Scientist: The target is a PqqD family protein from Sphingobacterium: MRTLRQDLVLRKVGDDYIMVDPGQGMVDLSKVHTLNETAAWLWENLTGKDVTVERVAGLLCERFEVTQERATSDALALIREFEVAGLFEA

The starting binder is a nanobody: EVQLVESGGGLVQAGGSLRLFCAASGFTFDAIIEAWLRQAPGKRREWVALIISSGGTDYADSVKDRFTISRDNAKNTVSLQMNSLKPEDTAIYFCARKDSFGNILWGQGTQVTVSS

A model of the two together, with the target as the first chain:
Amino acid sequence: MRTLRQDLVLRKVGDDYIMVDPGQGMVDLSKVHTLNETAAWLWENLTGKDVTVERVAGLLCERFEVTQERATSDALALIREFEVAGLFEA
Amino acid sequence: EVQLVESGGGLVQAGGSLRLFCAASGFTFDAIIEAWLRQAPGKRREWVALIISSGGTDYADSVKDRFTISRDNAKNTVSLQMNSLKPEDTAIYFCARKDSFGNILWGQGTQVTVSS
């Protein structure tokens, strides 16, 4: 079971977003990550839910005109990017 | 070793203005996030403003509408225009930069003192 960190804040900055720890995140830039609009949308729709490839692919299919195969591939890549950025609960 | 170097700090009366500048001492990769932070005596360092590579900016509530962060791409510098300064803005101001490879650079800080 993989869940997104609930202690992070998504802030809009121009047309993009940043993900920050409200206590210390802006002070430590190694913990500040930029997200584009799609990644930010996924974050908001996945918060509080079990993050699986199936769920992410379903969200991509709801929002975009993509095949199930393409959505699954994109979901895997997005989950890996979130993992590398440290956005999942330990 | 490449460092960020702040300049433009000093003593100013309340209501006055200062402009801080931040430049690298040598080569740096392109920045994705650039920020100003400050630390007042006896307090923790706090974030003041940031600018991201797409041009978006954001500010701490305490300085919003008084401070403006800007980037000069030709000079590879970042500045902080500080207007309507208050005694509570007294602090050492630091710039910081995160590049596209995740490297973090910091300046050593410049003192800003606002007298009442």

Where do they meet?

Colleague: Numbering each chain sequentially, the target offers strand residues Arg11, Val13, Asp16, Ile18, Val32 and Thr34, helical Met26, Val27, Leu29 and Ser30, and loop residues Asp15 and Gln24. The nanobody uses all three CDR loops plus framework Leu37 and Trp47. All structures and binding outcomes here are computed, and none is measured.

Scientist: Does changing the binder's isoleucine 33 to proline and glycine 56 to aspartate improve binding, or is it a liability?

Colleague: It's a large predicted liability, leaving no reliable pose. Ile33 in CDR1 rests on the target's Val32 and Thr34, while Gly56 in CDR2 grazes its Val13 and Gly14. Either substitution could strain its loop.

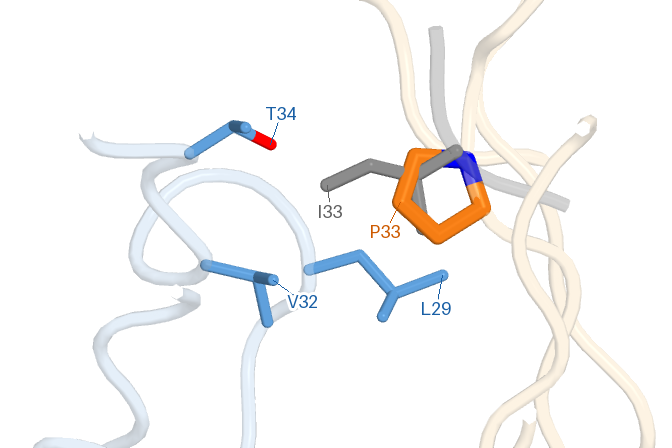
Isoleucine 33 to proline, with the old side chain gray, the new orange, and target Leu29, Val32 and Thr34 blue. These views use one predicted model apiece and draw its polar contacts as dashes; the discussion ignores those that don't recur across predictions.

Scientist: Would leucine 50 to phenylalanine, isoleucine 52 to tyrosine and serine 53 to lysine hurt binding?

Colleague: No, they should help greatly, and this becomes the working design. In CDR2, position 50 keeps the target's Met26 and trades Val13 for Leu29. Tyr52 keeps Val13 and adds Asp16 and Ile18, while Lys53 only brushes Asp16. The binder's Ser54 and Gly55 gain backbone hydrogen bonds to that aspartate. The rings plausibly cover this hydrophobic patch better, though the three substitutions share the credit.

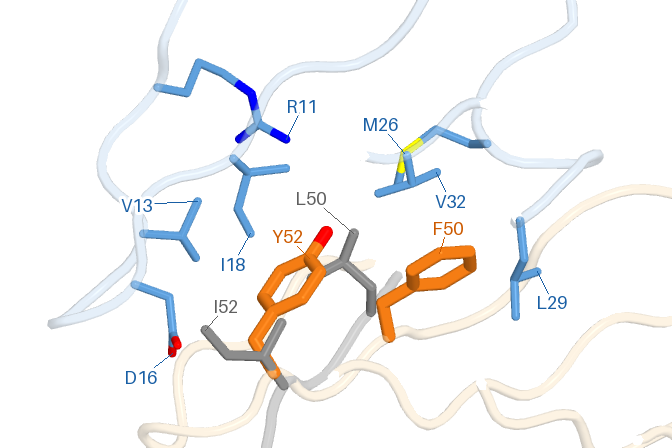
Leucine 50 to phenylalanine and isoleucine 52 to tyrosine, with target Val13, Asp16, Ile18, Met26 and Leu29.

Scientist: Is phenylalanine 50 to glutamate with isoleucine 104 to lysine better, worse or the same as the working design?

Colleague: Far worse, as modelled. The binder shifts pose, with Glu50 forming a salt bridge to the target's Lys49. In CDR3, Lys104 loses isoleucine's packing on target Leu29 and Ser30. Charges probably suit this greasy surface poorly.

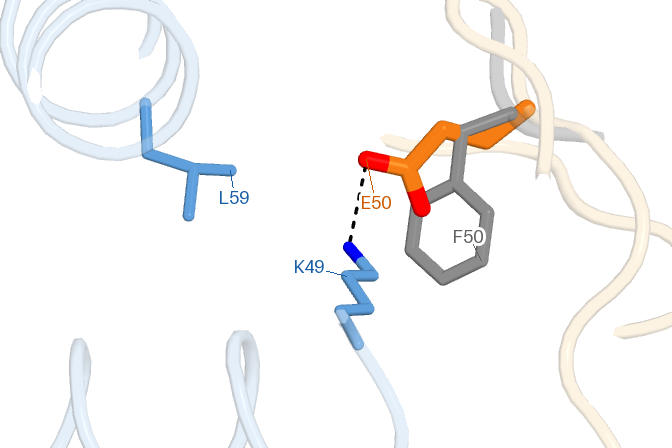
Phenylalanine 50 to glutamate, the old binder laid onto the new pose, with target Lys49 and Leu59.

Scientist: Do phenylalanine 50 to isoleucine and tyrosine 52 to leucine help or hinder?

Colleague: They're predicted to hinder. Ile50 touches the target's Val13 and Met26 but misses Leu29. Leu52 keeps Val13 and Ile18 but loses Asp16, as do the backbones of binder Ser54 and Gly55. Being hydrophobic seems insufficient without the rings' reach.

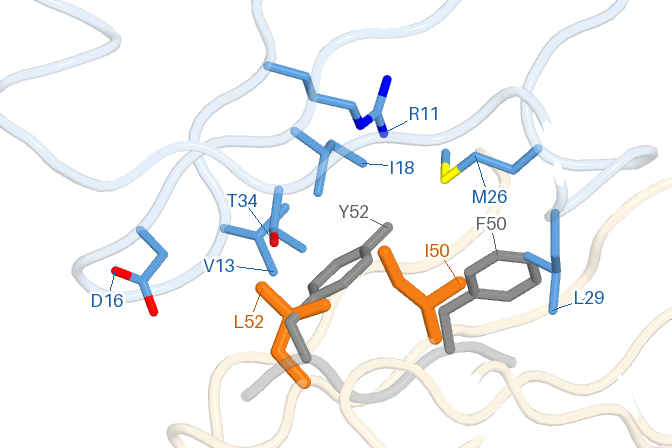
Phenylalanine 50 to isoleucine and tyrosine 52 to leucine, with target Val13, Asp16, Ile18, Met26 and Leu29.

Scientist: Would serine 54 to glutamate, glycine 55 to methionine and glycine 56 to serine hurt?

Colleague: Yes, badly, by prediction, and no convincing complex forms. All three original backbones hydrogen-bond to the target's Asp16. Glutamate may repel it, and replacing the glycines may distort the turn.

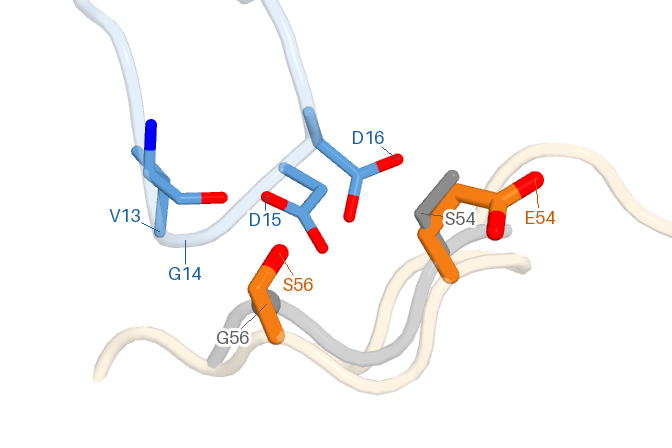
Serine 54 to glutamate and glycine 56 to serine, laid onto the earlier pose, with target Asp15 and Asp16.

Scientist: How does the variant with isoleucine 33 to valine, lysine 98 to glutamine and isoleucine 104 to leucine compare?

Colleague: It's computed to be much worse, with no settled pose. Lys98 in CDR3 hydrogen-bonds to the backbone of target Leu29 and Val32, which shorter, neutral glutamine may not manage. Both isoleucines also pack against the target, so blame is unclear.

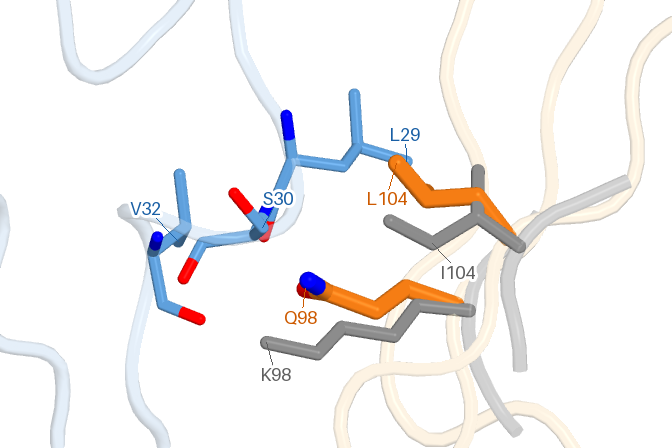
Lysine 98 to glutamine and isoleucine 104 to leucine, laid onto the earlier pose, with target Leu29, Ser30 and Val32.

Scientist: Are tyrosine 52 to leucine, alanine 96 to isoleucine and isoleucine 104 to leucine an improvement or a liability?

Colleague: A serious predicted liability, without a dependable pose. Tyrosine's broad contact is given up, and enlarging Ala96, which just grazes the target's Leu29, may crowd the spot where binder residue 104 also packs.

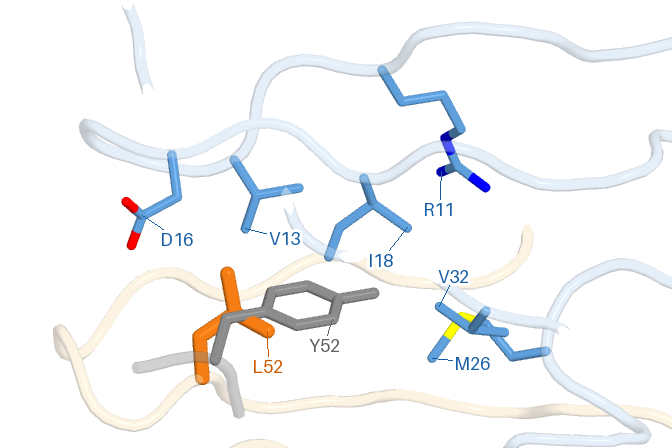
Tyrosine 52 to leucine, with target Val13, Asp16 and Ile18.

Scientist: Would threonine 28 to proline and phenylalanine 50 to leucine weaken binding?

Colleague: Yes, sharply, in the prediction, which cannot place the binder confidently. Thr28 has no steady contact, but proline could reshape CDR1. Leucine at 50 docks in the starting design, so losing the ring may be only part of the explanation.

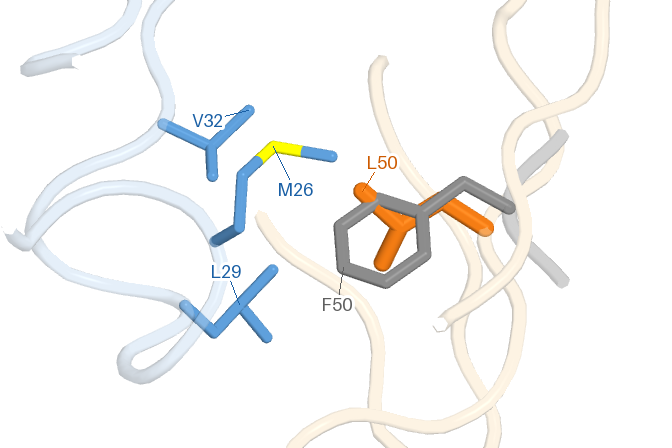
Phenylalanine 50 to leucine, with target Met26, Leu29 and Val32.

Scientist: Is glycine 55 to glutamate with isoleucine 104 to leucine better, worse or the same?

Colleague: Predicted to be far worse, with the pose unresolved. Glutamate puts negative charge where glycine's backbone bonds to the target's Asp16. Leucine's different branching might also fit target Leu29 less well.

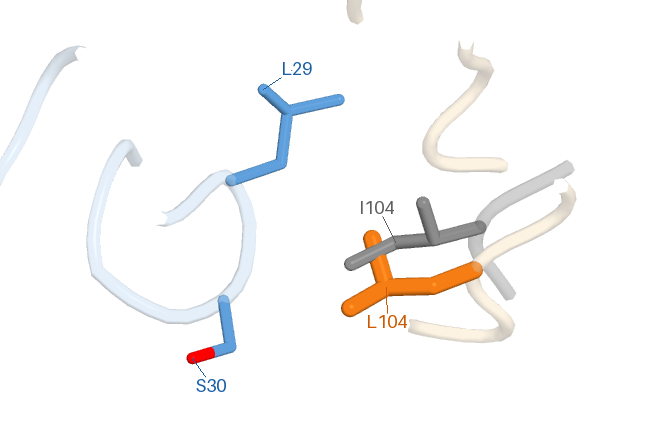
Isoleucine 104 to leucine, with target Leu29 and Ser30.

Scientist: Do glycine 56 to methionine and threonine 57 to glycine help or harm?

Colleague: Considerable harm is expected, and no trustworthy pose emerges. Methionine may crowd the backbone bond from Gly56 to the target's Asp16. Thr57 scarcely meets target Val13, but glycine there could loosen CDR2.

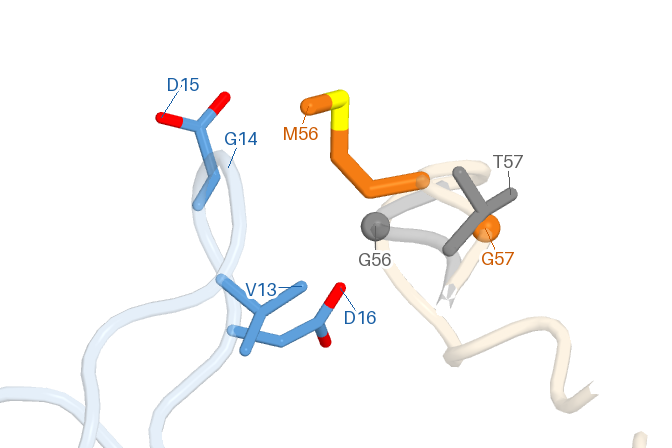
Glycine 56 to methionine and threonine 57 to glycine, laid onto the earlier pose, with target Val13 and Asp16.

Scientist: Would isoleucine 32 to glutamate and serine 54 to aspartate hurt?

Colleague: Yes, they're predicted to hurt severely, leaving the docking uncertain. Ile32 in CDR1 only skims the target's Thr34, but Ser54 contacts its Asp15 and Asp16, where another acid would probably be repelled.

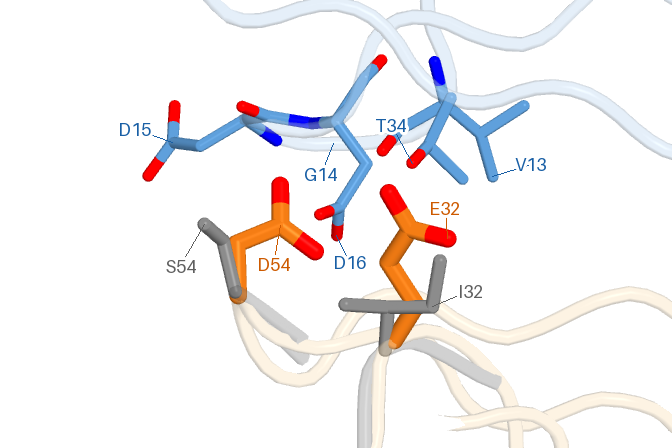
Isoleucine 32 to glutamate and serine 54 to aspartate, laid onto the earlier pose, with target Asp15, Asp16 and Thr34.

Scientist: Where does the variant with phenylalanine 50 to tyrosine, serine 54 to proline and isoleucine 104 to leucine stand?

Colleague: Far below the working design in predicted binding, with no credible pose. Tyrosine brings a hydroxyl toward the target's hydrophobic Met26 and Leu29, and proline lacks a backbone NH to offer its Asp16. Any of the three could be responsible.

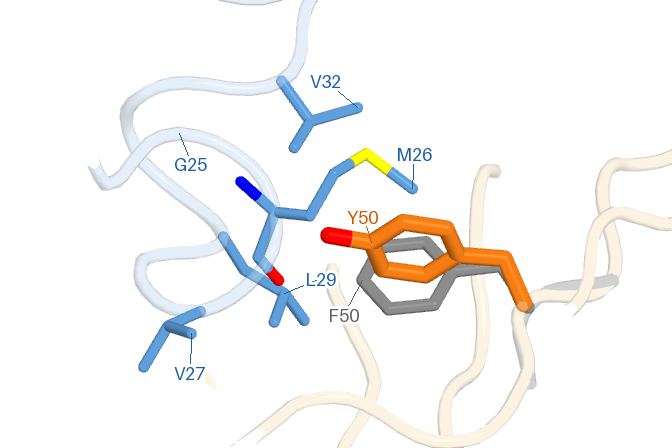
Phenylalanine 50 to tyrosine, laid onto the earlier pose, with target Met26, Leu29 and Val32.

Scientist: Are lysine 53 to serine and lysine 98 to methionine a gain or a liability?

Colleague: A major liability, as computed, and no firm pose results. Methionine cannot donate Lys98's hydrogen bonds to the target backbone. Ser53 docks in the starting design, which points suspicion toward position 98.

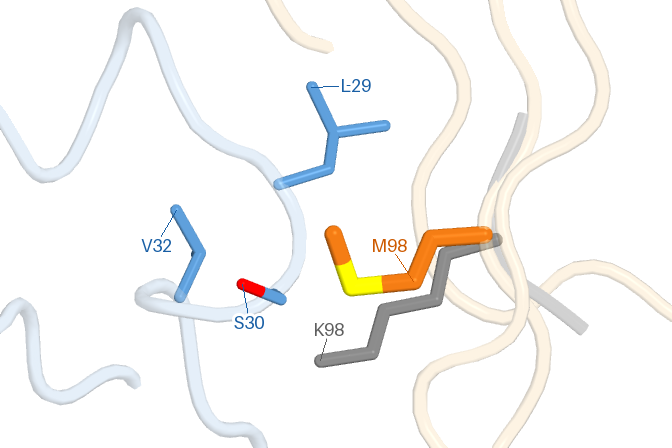
Lysine 98 to methionine, laid onto the earlier pose, with target Leu29, Ser30 and Val32.

Scientist: Would isoleucine 32 to threonine and serine 54 to histidine hurt?

Colleague: No, they should help, and this variant is the new working design. Thr32 skims the target's Thr34 just as isoleucine does. His54 gives up serine's side-chain hydrogen bond to target Asp16 but keeps the backbone one and packs against both Asp15 and Asp16. The binder's Lys53 also gains a backbone bond to Asp16. Histidine may add surface without negative charge, though neither substitution is tested alone.

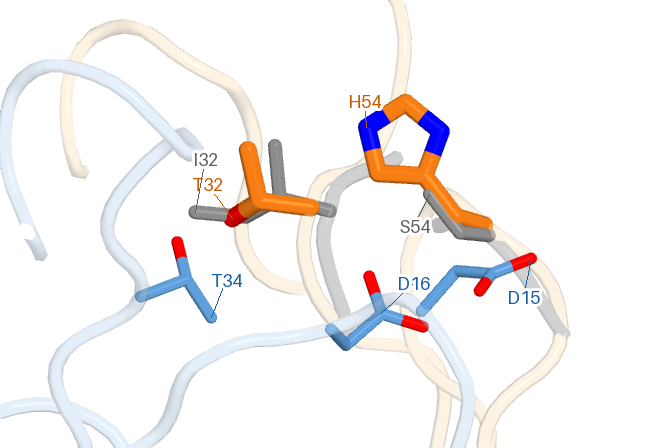
Isoleucine 32 to threonine and serine 54 to histidine, with target Asp15, Asp16 and Thr34.

Scientist: Is the variant with isoleucine 33 to leucine, phenylalanine 50 to serine and tyrosine 52 to leucine better, worse or the same?

Colleague: Much worse by prediction, with no assured placement. Phe50 now covers the target's Met26, Leu29 and Val32, which small, polar serine is unlikely to do. Tyr52's ring goes too, and leucine may alter the packing on target Thr34.

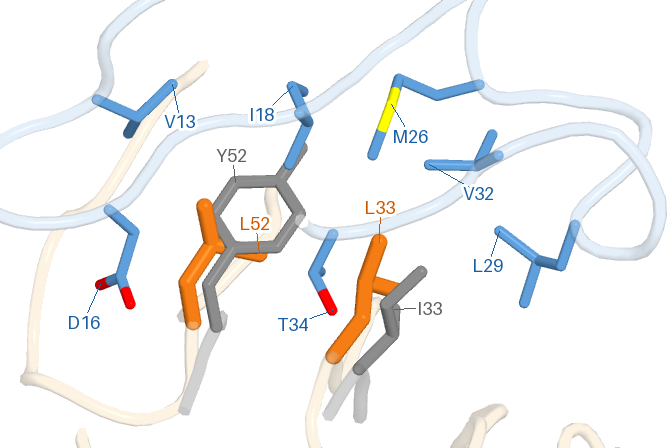
Isoleucine 33 to leucine and tyrosine 52 to leucine, with target Val13, Ile18, Val32 and Thr34.

Scientist: Do glycine 56 to serine and threonine 57 to alanine improve binding or set it back?

Colleague: It's a large predicted setback. Ser56 adds hydrogen bonds to the target's Asp16 and the backbone of its Val13 and Asp15, and position 57 still grazes Val13. The binder's Gly55 loses its bond to Asp16, but the contacts don't explain so steep a drop.

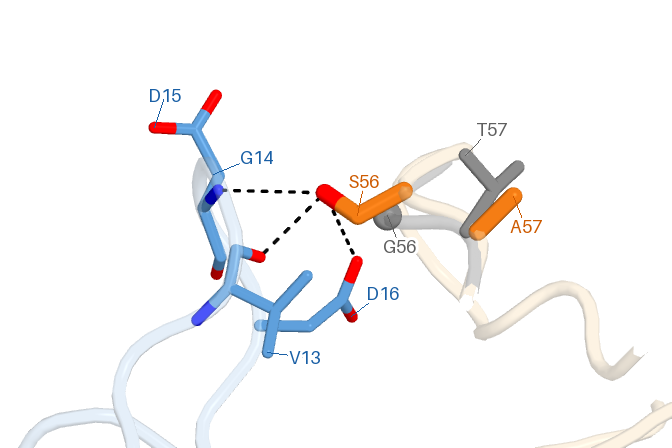
Glycine 56 to serine and threonine 57 to alanine, with target Val13, Asp15 and Asp16.

Scientist: Would tyrosine 52 to valine and threonine 57 to asparagine hurt?

Colleague: Yes, heavily, as modelled. Val52 keeps only the target's Asp16, and Asn57 still barely reaches its Val13. Phe50 takes over target Val13 and Ile18 but abandons Leu29 and Val32, and Lys53 loses its backbone bond. One ring apparently cannot cover both patches.

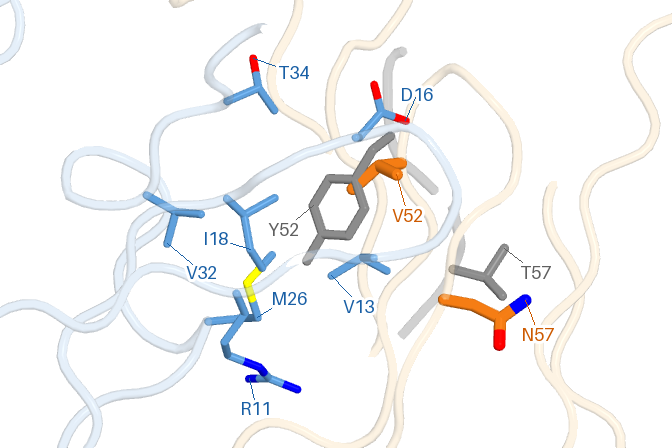
Tyrosine 52 to valine and threonine 57 to asparagine, with target Val13, Asp16, Ile18 and Val32.

Scientist: Which design is best overall?

Colleague: The one carrying Thr32, Phe50, Tyr52, Lys53 and His54. It's predicted to bind far better than the start, with a moderately confident interface: EVQLVESGGGLVQAGGSLRLFCAASGFTFDATIEAWLRQAPGKRREWVAFIYKHGGTDYADSVKDRFTISRDNAKNTVSLQMNSLKPEDTAIYFCARKDSFGNILWGQGTQVTVSS

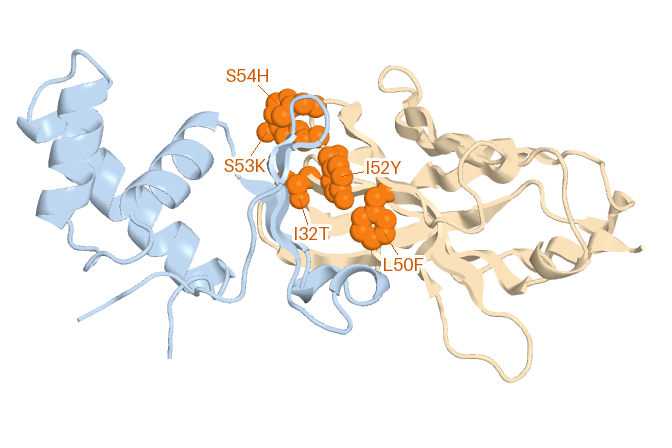
The final complex, target pale blue and binder pale orange, with side chains that differ from the start as orange spheres.

Scientist: What does this target want from a binder?

Colleague: The predictions favor paired aromatics: Phe50 over the target's Met26, Leu29 and Val32, and Tyr52 over its Val13, Asp16 and Ile18. They favor a CDR2 turn whose backbone, from 53 to 56, hydrogen-bonds to target Asp16, with histidine at 54 and glycines at 55 and 56.

The best design also keeps Lys98 bonding to the target backbone, Asp58 paired with target Arg11, and hydrophobic packing from Ile33, Leu37, Trp47 and Ile104. Although substitutions always come in groups, the predictions argue against acids near the target's Asp15 and Asp16, charges on its hydrophobic patch, prolines in these binder loops, and shrinking the two aromatics.